# Fitting a nanobody to a mixed polar and hydrophobic site on a DUF1428 protein

This site on a DUF1428 domain-containing protein from Bacillales poses two chemical problems at once. One part is a helical surface rich in carboxylates, which are costly to remove from water unless they find polar partners. Beside it lie aromatic and aliphatic side chains, where a binder has to match shape. None of the nanobodies described here has been made or assayed, and all structures and binding outcomes are computed.

Target sequence: MYLEIYLYPVLEENKEQFLKINREAERIYKEYGAIESKTFTAASIQPEYGCSGMVSAVELHESEILMLEINRYHNKDHHSQVLEKVDNDEQIEKLYNQMTKVIDVSRTVRGEFK

Starting nanobody: QVQLVESGGGLVQPGGSLRLSCAASGIDISTNRMGWYRQAPGKQRELVARSNKYLASEYADSVKGRFTISRDNDKSTVYLQMNSLKPEDTAVYYCNIRERLMMGGIGDESWGQGTQVTVSS

Modelled complex:
């Protein structure tokens, strides 16, 4: 089991375009062998249960919502294999260019877990 | 910041061998694209070899079977083993890395300063 997550600050007005782009990218990643790729809208990200909240981990501006993407792979090698194929895919590159118009990549937070 | 330092160039006789090294710092080479290029006097810089971990590595037709690219991720180093060298291989050899971005985006390229390889009798 190998997980990769992304946390995206997204302007509320761009939510539908973000989901359209991300859904198509997820389909292509799965075609290259990703086990799972799913996107969620944040429901509760403030401090709770004696814990800090995700709001302290991500810089959110006014009118932005937080989106979570979860990707699953067999292991790190499998993750790397899929990325190698993605590097050469022109359709994915086109989707990346569209994505940069609806998110600020520098404020996207990511991590990998095993 | 990304820094690439080539070494291992020199003067060698036809039929000889050299091993070029490219030490990288400031980036994780295991998830980024690494390659070797060369430039002979008066010519355009051309791809020699591009390292892939899972897909077959790519080579220029003129060097297939003679050159081998490899990586040592623990040492952050990429190698080019050059065997059966010919005068036509005389050039400055450059190491290159392209940053991988999310969703297959193309990030910045970095180049080393190059190492001279001269093949002559």

Residues are numbered sequentially along each chain, without an antibody numbering scheme. In the starting model, the nanobody's CDR2 loop lies against target D77, S80, Q81 and E84, while R33 in CDR1 hydrogen-bonds to target N88. In CDR3, R100 pairs with target D87, and L101, M102 and M103 cover a patch formed by target Y6, Y8, L95, Y96, M99 and V105. Each candidate is built from the incumbent, the best design so far, and compared with it. All mutations are in the binder.

## Candidate 1: M102L

M102L is predicted to be advantageous. The CDR3 methionine rests against target Y6, Y8, Y96 and V105, and leucine keeps these contacts except for Y96. Nearby, binder R100 gains a hydrogen bond to target Y29, and binder M103 reaches target A25. The shorter, less flexible leucine may help the loop settle. This candidate becomes the incumbent.

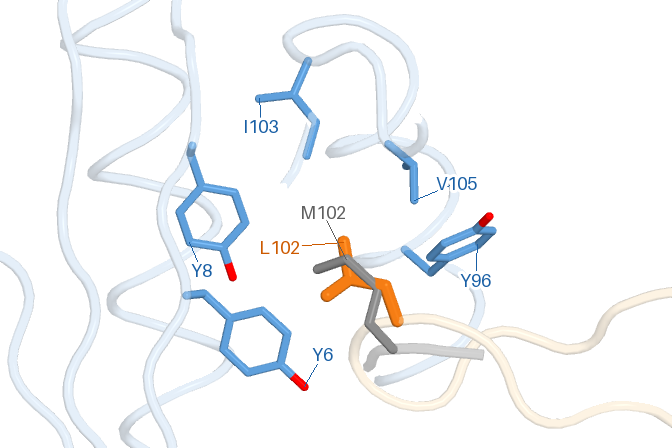
M102L is shown with the old side chain in gray, the new one in orange, and target Y6, Y8, Y96, I103 and V105 in blue. In every panel, a dashed line is a polar contact in that particular model; only those that persist from model to model count as bonds in the text.

## Candidate 2: K53N+Y54F

K53N+Y54F is expected to give a weaker binder. In the incumbent, both CDR2 residues make backbone hydrogen bonds to target E84, and Y54 lies along target S80, Q81 and E84. The candidate cannot be placed reliably on the target, and this comparison cannot separate the two mutations. The incumbent stays.

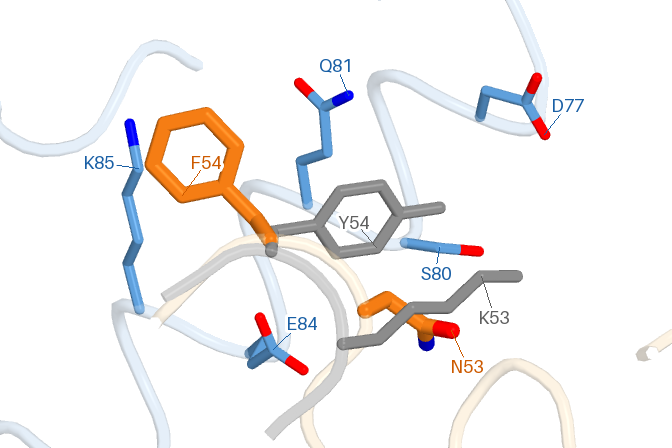
K53N+Y54F is shown beside target D77, S80, Q81, E84 and K85.

## Candidate 3: G104A

G104A is predicted to be severely damaging. This CDR3 glycine only grazes target Y29, D87 and I92, yet alanine leaves the binding geometry uncertain. Perhaps there is no room for a methyl group, or the loop needs backbone angles that glycine adopts more easily. Glycine is retained.

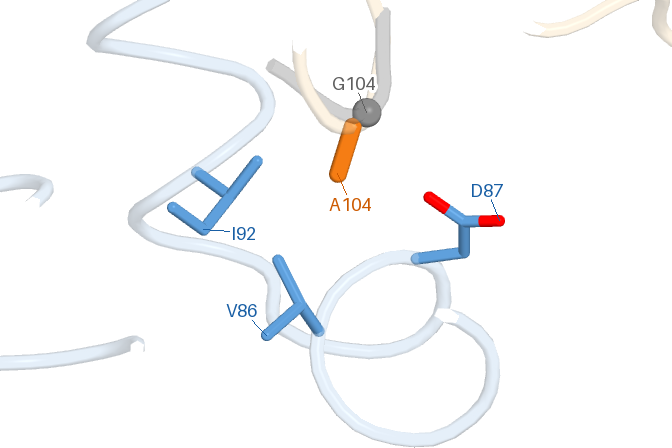
G104A is shown near target V86, D87 and I92.

## Candidate 4: N52K+M103Y

With N52K+M103Y, the nanobody is predicted to bind more tightly. In CDR2, lysine preserves the contact with target E84 and adds a hydrogen bond to target N88. In CDR3, tyrosine keeps methionine's packing against target A25, L95 and M99 and its backbone bond to Y29. It also reaches target I92 and Y96 and hydrogen-bonds to N22. Elsewhere, binder Y54 gains a hydrogen bond to target D77.

A ring with a hydroxyl tip plausibly suits a hydrophobic surface with a polar edge, although either mutation could be responsible for the gain. Both are carried forward.

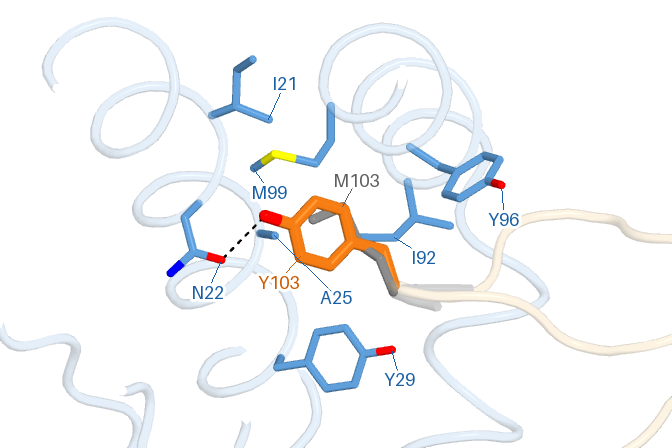
M103Y is shown among target I21, N22, A25, Y29, I92, Y96 and M99.

## Candidate 5: K53N

K53N alone is predicted to weaken binding. Asparagine maintains the CDR2 backbone bond to target E84 but cannot replace lysine's salt bridge with target D77. Losing a positive charge beside this acidic helix is a likely cause, and lysine stays.

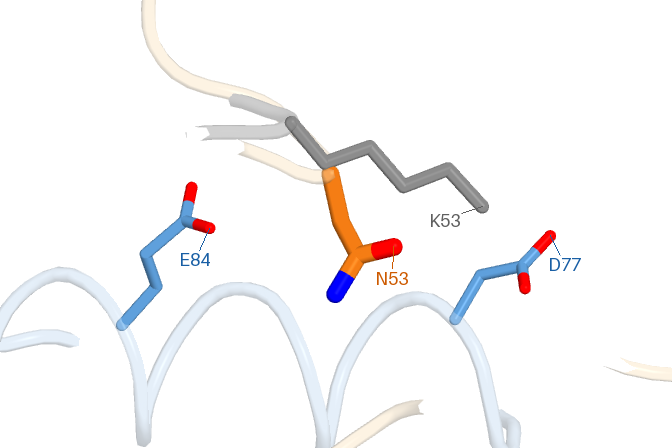
K53N is shown with target D77 and E84.

## Candidate 6: Y54F

Y54F alone is predicted to be tolerated, with binding about unchanged. Removing the hydroxyl eliminates hydrogen bonding to the side chain and backbone of target D77. The ring still covers target D77, S80, Q81 and E84, and the backbone bond to E84 survives. The ring therefore seems to matter more than its hydroxyl. With no gain on offer, the incumbent keeps tyrosine.

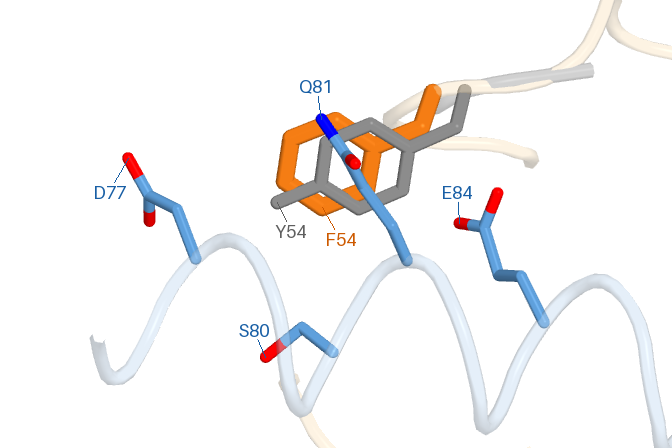
Y54F is shown against target D77, S80, Q81 and E84.

## Candidate 7: L55F

The L55F candidate is expected to be a weaker binder. Phenylalanine retains this CDR2 position's backbone bond to target E84 and adds packing against target E84 and K85. These contacts do not explain the decline, a reminder that added contact need not help. Leucine remains.

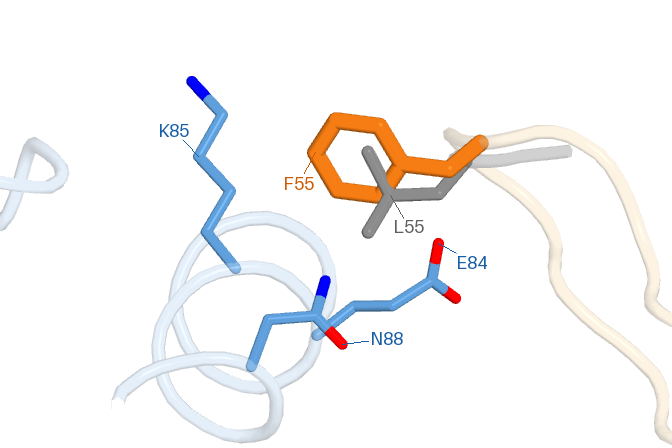
L55F is shown beside target E84, K85 and N88.

## Candidate 8: L101G

With L101G, the nanobody is predicted to bind far more weakly. The CDR3 leucine leans on target Y96, which glycine scarcely reaches. Binder R33 gains packing against target D87, but binder K53 loses its salt bridge to D77, binder Y54 its bond to the D77 backbone, and binder R100 its bond to Y29. Such scattered losses suggest that leucine helps position the whole interface. The mutation is dropped.

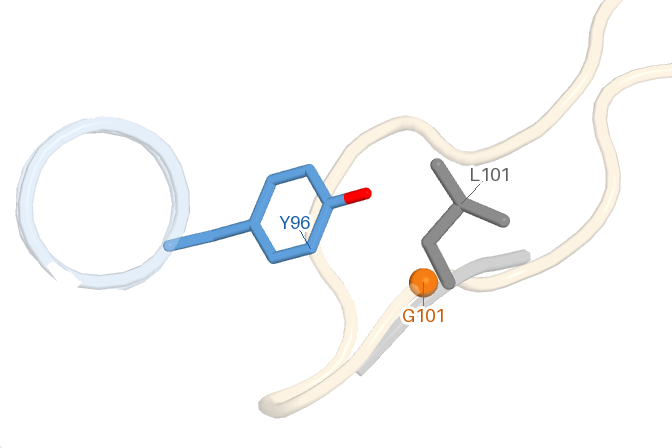
L101G is shown next to target Y96.

## Candidate 9: T31R

T31R is expected to yield a stronger binder. In CDR1, threonine's contact with target L83 gives way to a salt bridge between arginine and target E112. The new pair apparently outweighs both the nearby positive charge of target R110 and the losses at target D77, namely the salt bridge from binder K53 and the bond from binder Y54 to its backbone. T31R joins the incumbent.

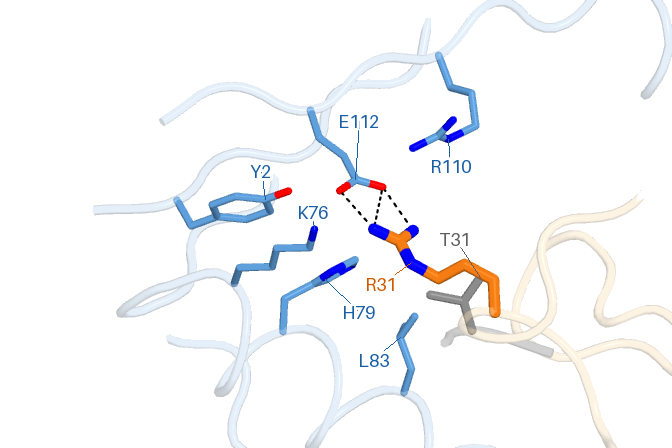
T31R is shown with target Y2, K76, H79, L83, R110 and E112.

## Candidate 10: L101R

L101R is predicted to be highly damaging. Like leucine, arginine lies against target Y96. However, binder R100 loses its bond to target Y29 and its packing against D87, binder R33 loses its salt bridge to D87, and binder R31 approaches the like charge of target K76. Touching Y96 seems insufficient, and a compact hydrophobic side chain may be needed to seat the loop. Leucine is kept.

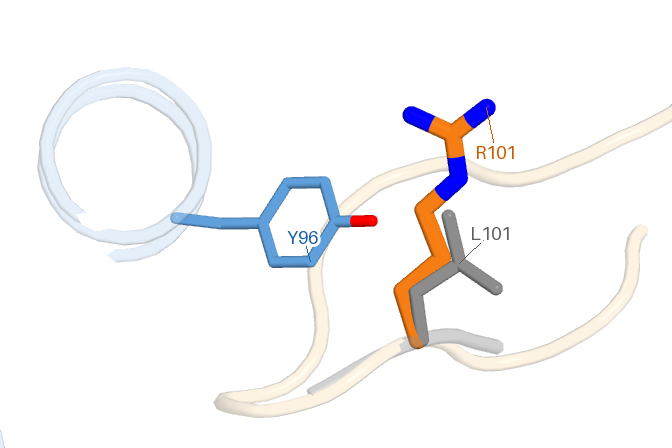
L101R is shown against target Y96.

## Candidate 11: Y54N

The Y54N candidate is expected to be a much weaker binder. Tyrosine hydrogen-bonds to target D77 and spans S80, Q81 and E84, whereas asparagine yields no dependable model of the complex. Since phenylalanine is tolerated here, loss of the broad aromatic face is the likely problem. The incumbent is unchanged.

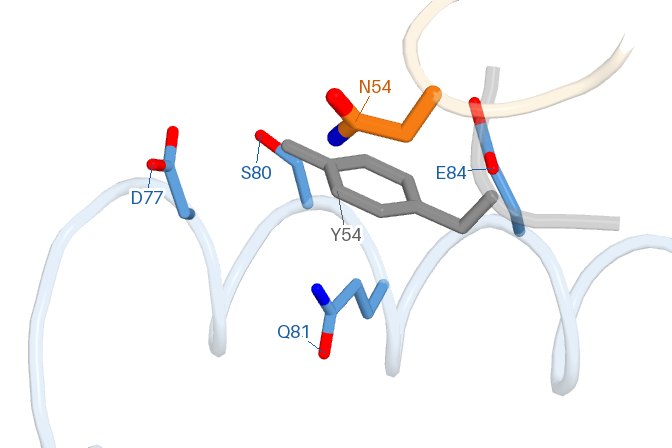
Y54N is shown with target D77, S80, Q81 and E84.

## Candidate 12: Y103V+G105Y

Y103V+G105Y is predicted to weaken binding sharply. In the incumbent's CDR3, Y103 stretches between target N22 and the helix bearing L95 and M99, while G105 only brushes target I92 and Y96. The new contacts cannot be assigned with confidence. Valine may leave a gap, or the added tyrosine may crowd the loop. Neither mutation is adopted.

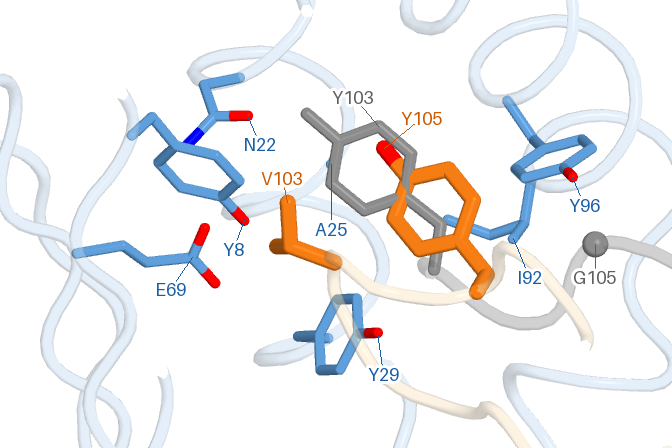
Y103V+G105Y is shown among target Y8, N22, A25, Y29, E69, I92 and Y96.

## Candidate 13: L102F

L102F is predicted to be severely damaging. Phenylalanine keeps leucine's contacts with target Y6, Y96 and V105 but exchanges target Y8 for M99 and I103. Binder G104 gains a backbone bond to target Y29 as binder R100 loses its own bond there. Binder R33 trades its salt bridge with target D87 for packing, binder K52 releases target N88, and binder R31 nears target K76. The larger ring probably shifts the nanobody at the expense of polar contacts, so leucine stays.

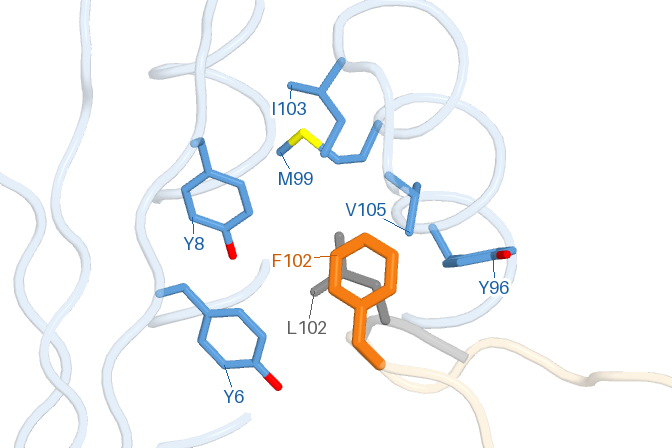
L102F is shown among target Y6, Y8, Y96, M99, I103 and V105.

## Candidate 14: I106S

With I106S, the nanobody is predicted to bind more tightly. The CDR3 isoleucine presses against target E93, whereas serine hydrogen-bonds to it through both side chain and backbone. A small polar partner probably suits this carboxylate better, even though binder Y103 loses contact with target I92. This candidate becomes the incumbent.

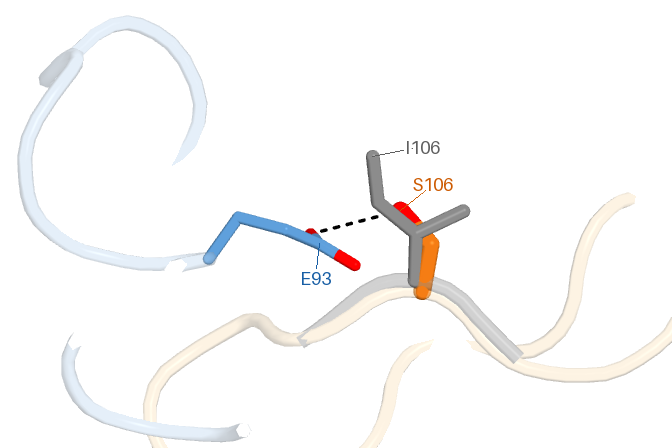
I106S is shown beside target E93.

## Candidate 15: Y103R+G104R

Y103R+G104R is expected to give a far weaker binder. In the incumbent's CDR3, Y103 bonds to target N22 and rests on A25, L95 and M99, while G104 skims target Y29, D87, I92 and E93. No trustworthy arrangement emerges for the candidate. Charge on a hydrophobic surface and bulk in place of glycine are both plausible causes. The pair is discarded.

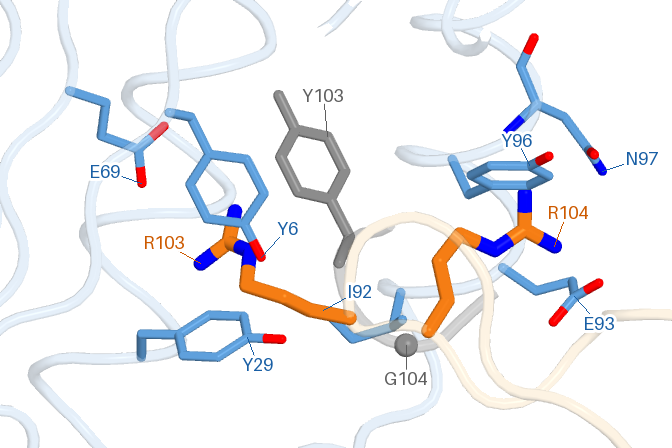
Y103R+G104R is laid onto the earlier design's pose, with target Y6, Y29, E69, I92, E93, Y96 and N97.

## Candidate 16: K52G+L102F

K52G+L102F is predicted to be highly damaging. It removes the CDR2 side chain that contacts target E84 and enlarges the CDR3 leucine lying against target Y6, Y8, Y96 and V105. The resulting complex is too uncertain to interpret. L102F could account for the decline, given its earlier effect alone, so the cost of K52G is unknown. The incumbent stands.

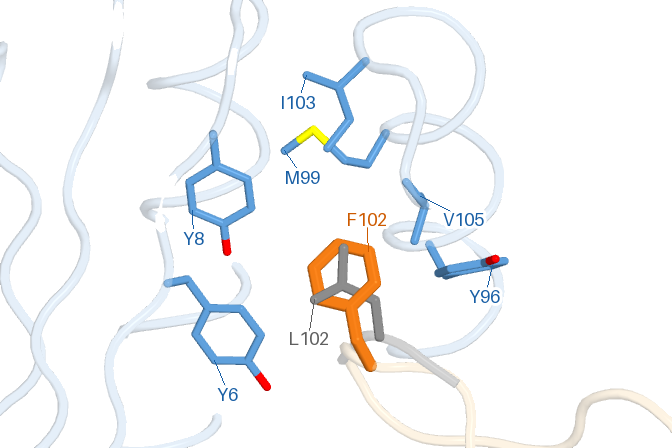
L102F is shown with target Y6, Y8, Y96, M99, I103 and V105.

## Candidate 17: Y54I+L55Y

The Y54I+L55Y candidate is predicted to bind much more weakly. Both original CDR2 residues make backbone bonds to target E84, and together they cover target S80, Q81, E84 and K85. Their replacements cannot be positioned reliably. The result agrees with the earlier costs of losing the ring at 54 and adding one at 55, but does not apportion them. Neither mutation is kept.

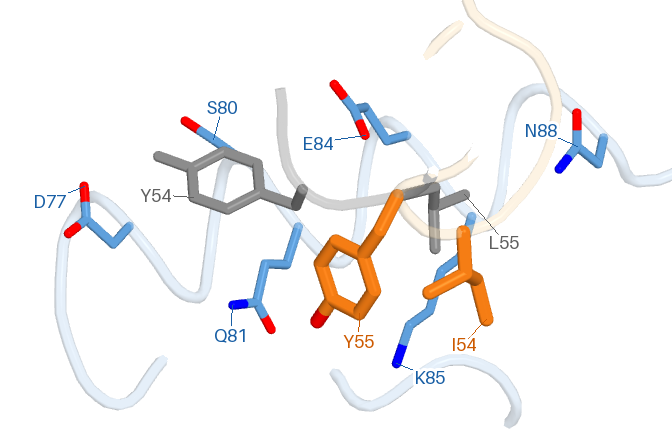
Y54I+L55Y is laid onto the earlier design's pose, with target D77, S80, Q81, E84, K85 and N88.

## The resulting design: T31R+N52K+M102L+M103Y+I106S

Candidate 14 is the best design overall. Its interface is modelled with confidence, and it is predicted to bind far more tightly than the starting nanobody.

Final sequence: QVQLVESGGGLVQPGGSLRLSCAASGIDISRNRMGWYRQAPGKQRELVARSKKYLASEYADSVKGRFTISRDNDKSTVYLQMNSLKPEDTAVYYCNIRERLLYGGSGDESWGQGTQVTVSS

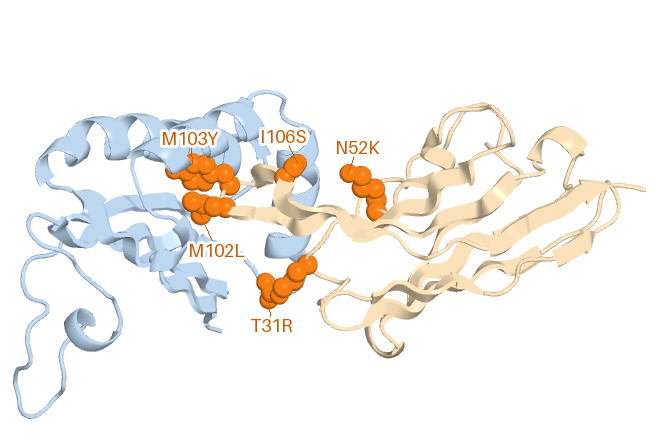
The whole complex is shown with the target in pale blue, the binder in pale orange, and side chains that differ from the start as orange spheres.

## What this target wants from a binder

On the hydrophobic patch, the predictions favor closely matched shapes in CDR3: leucine at 101 against target Y96, and leucine at 102 against target Y6, Y8 and V105. Tyrosine at 103 combines packing with a bond to target N22, although its benefit is seen only together with lysine at 52. Glycine is preferred at 104.

Around the acidic residues, the favored design pairs binder R31 with target E112, binder R33 and R100 with target D87, and a small hydrogen-bonding residue at 106 with target E93. CDR2 holds target E84 through its backbone, with lysine at 53, tyrosine or phenylalanine at 54, and leucine at 55.

The predictions argue against phenylalanine at binder positions 55 and 102, glycine or arginine at 101, asparagine at 53 or 54, and even a methyl group at 104. Overall, they favor side chains that suit their own patch of the target while leaving the neighboring loops well seated.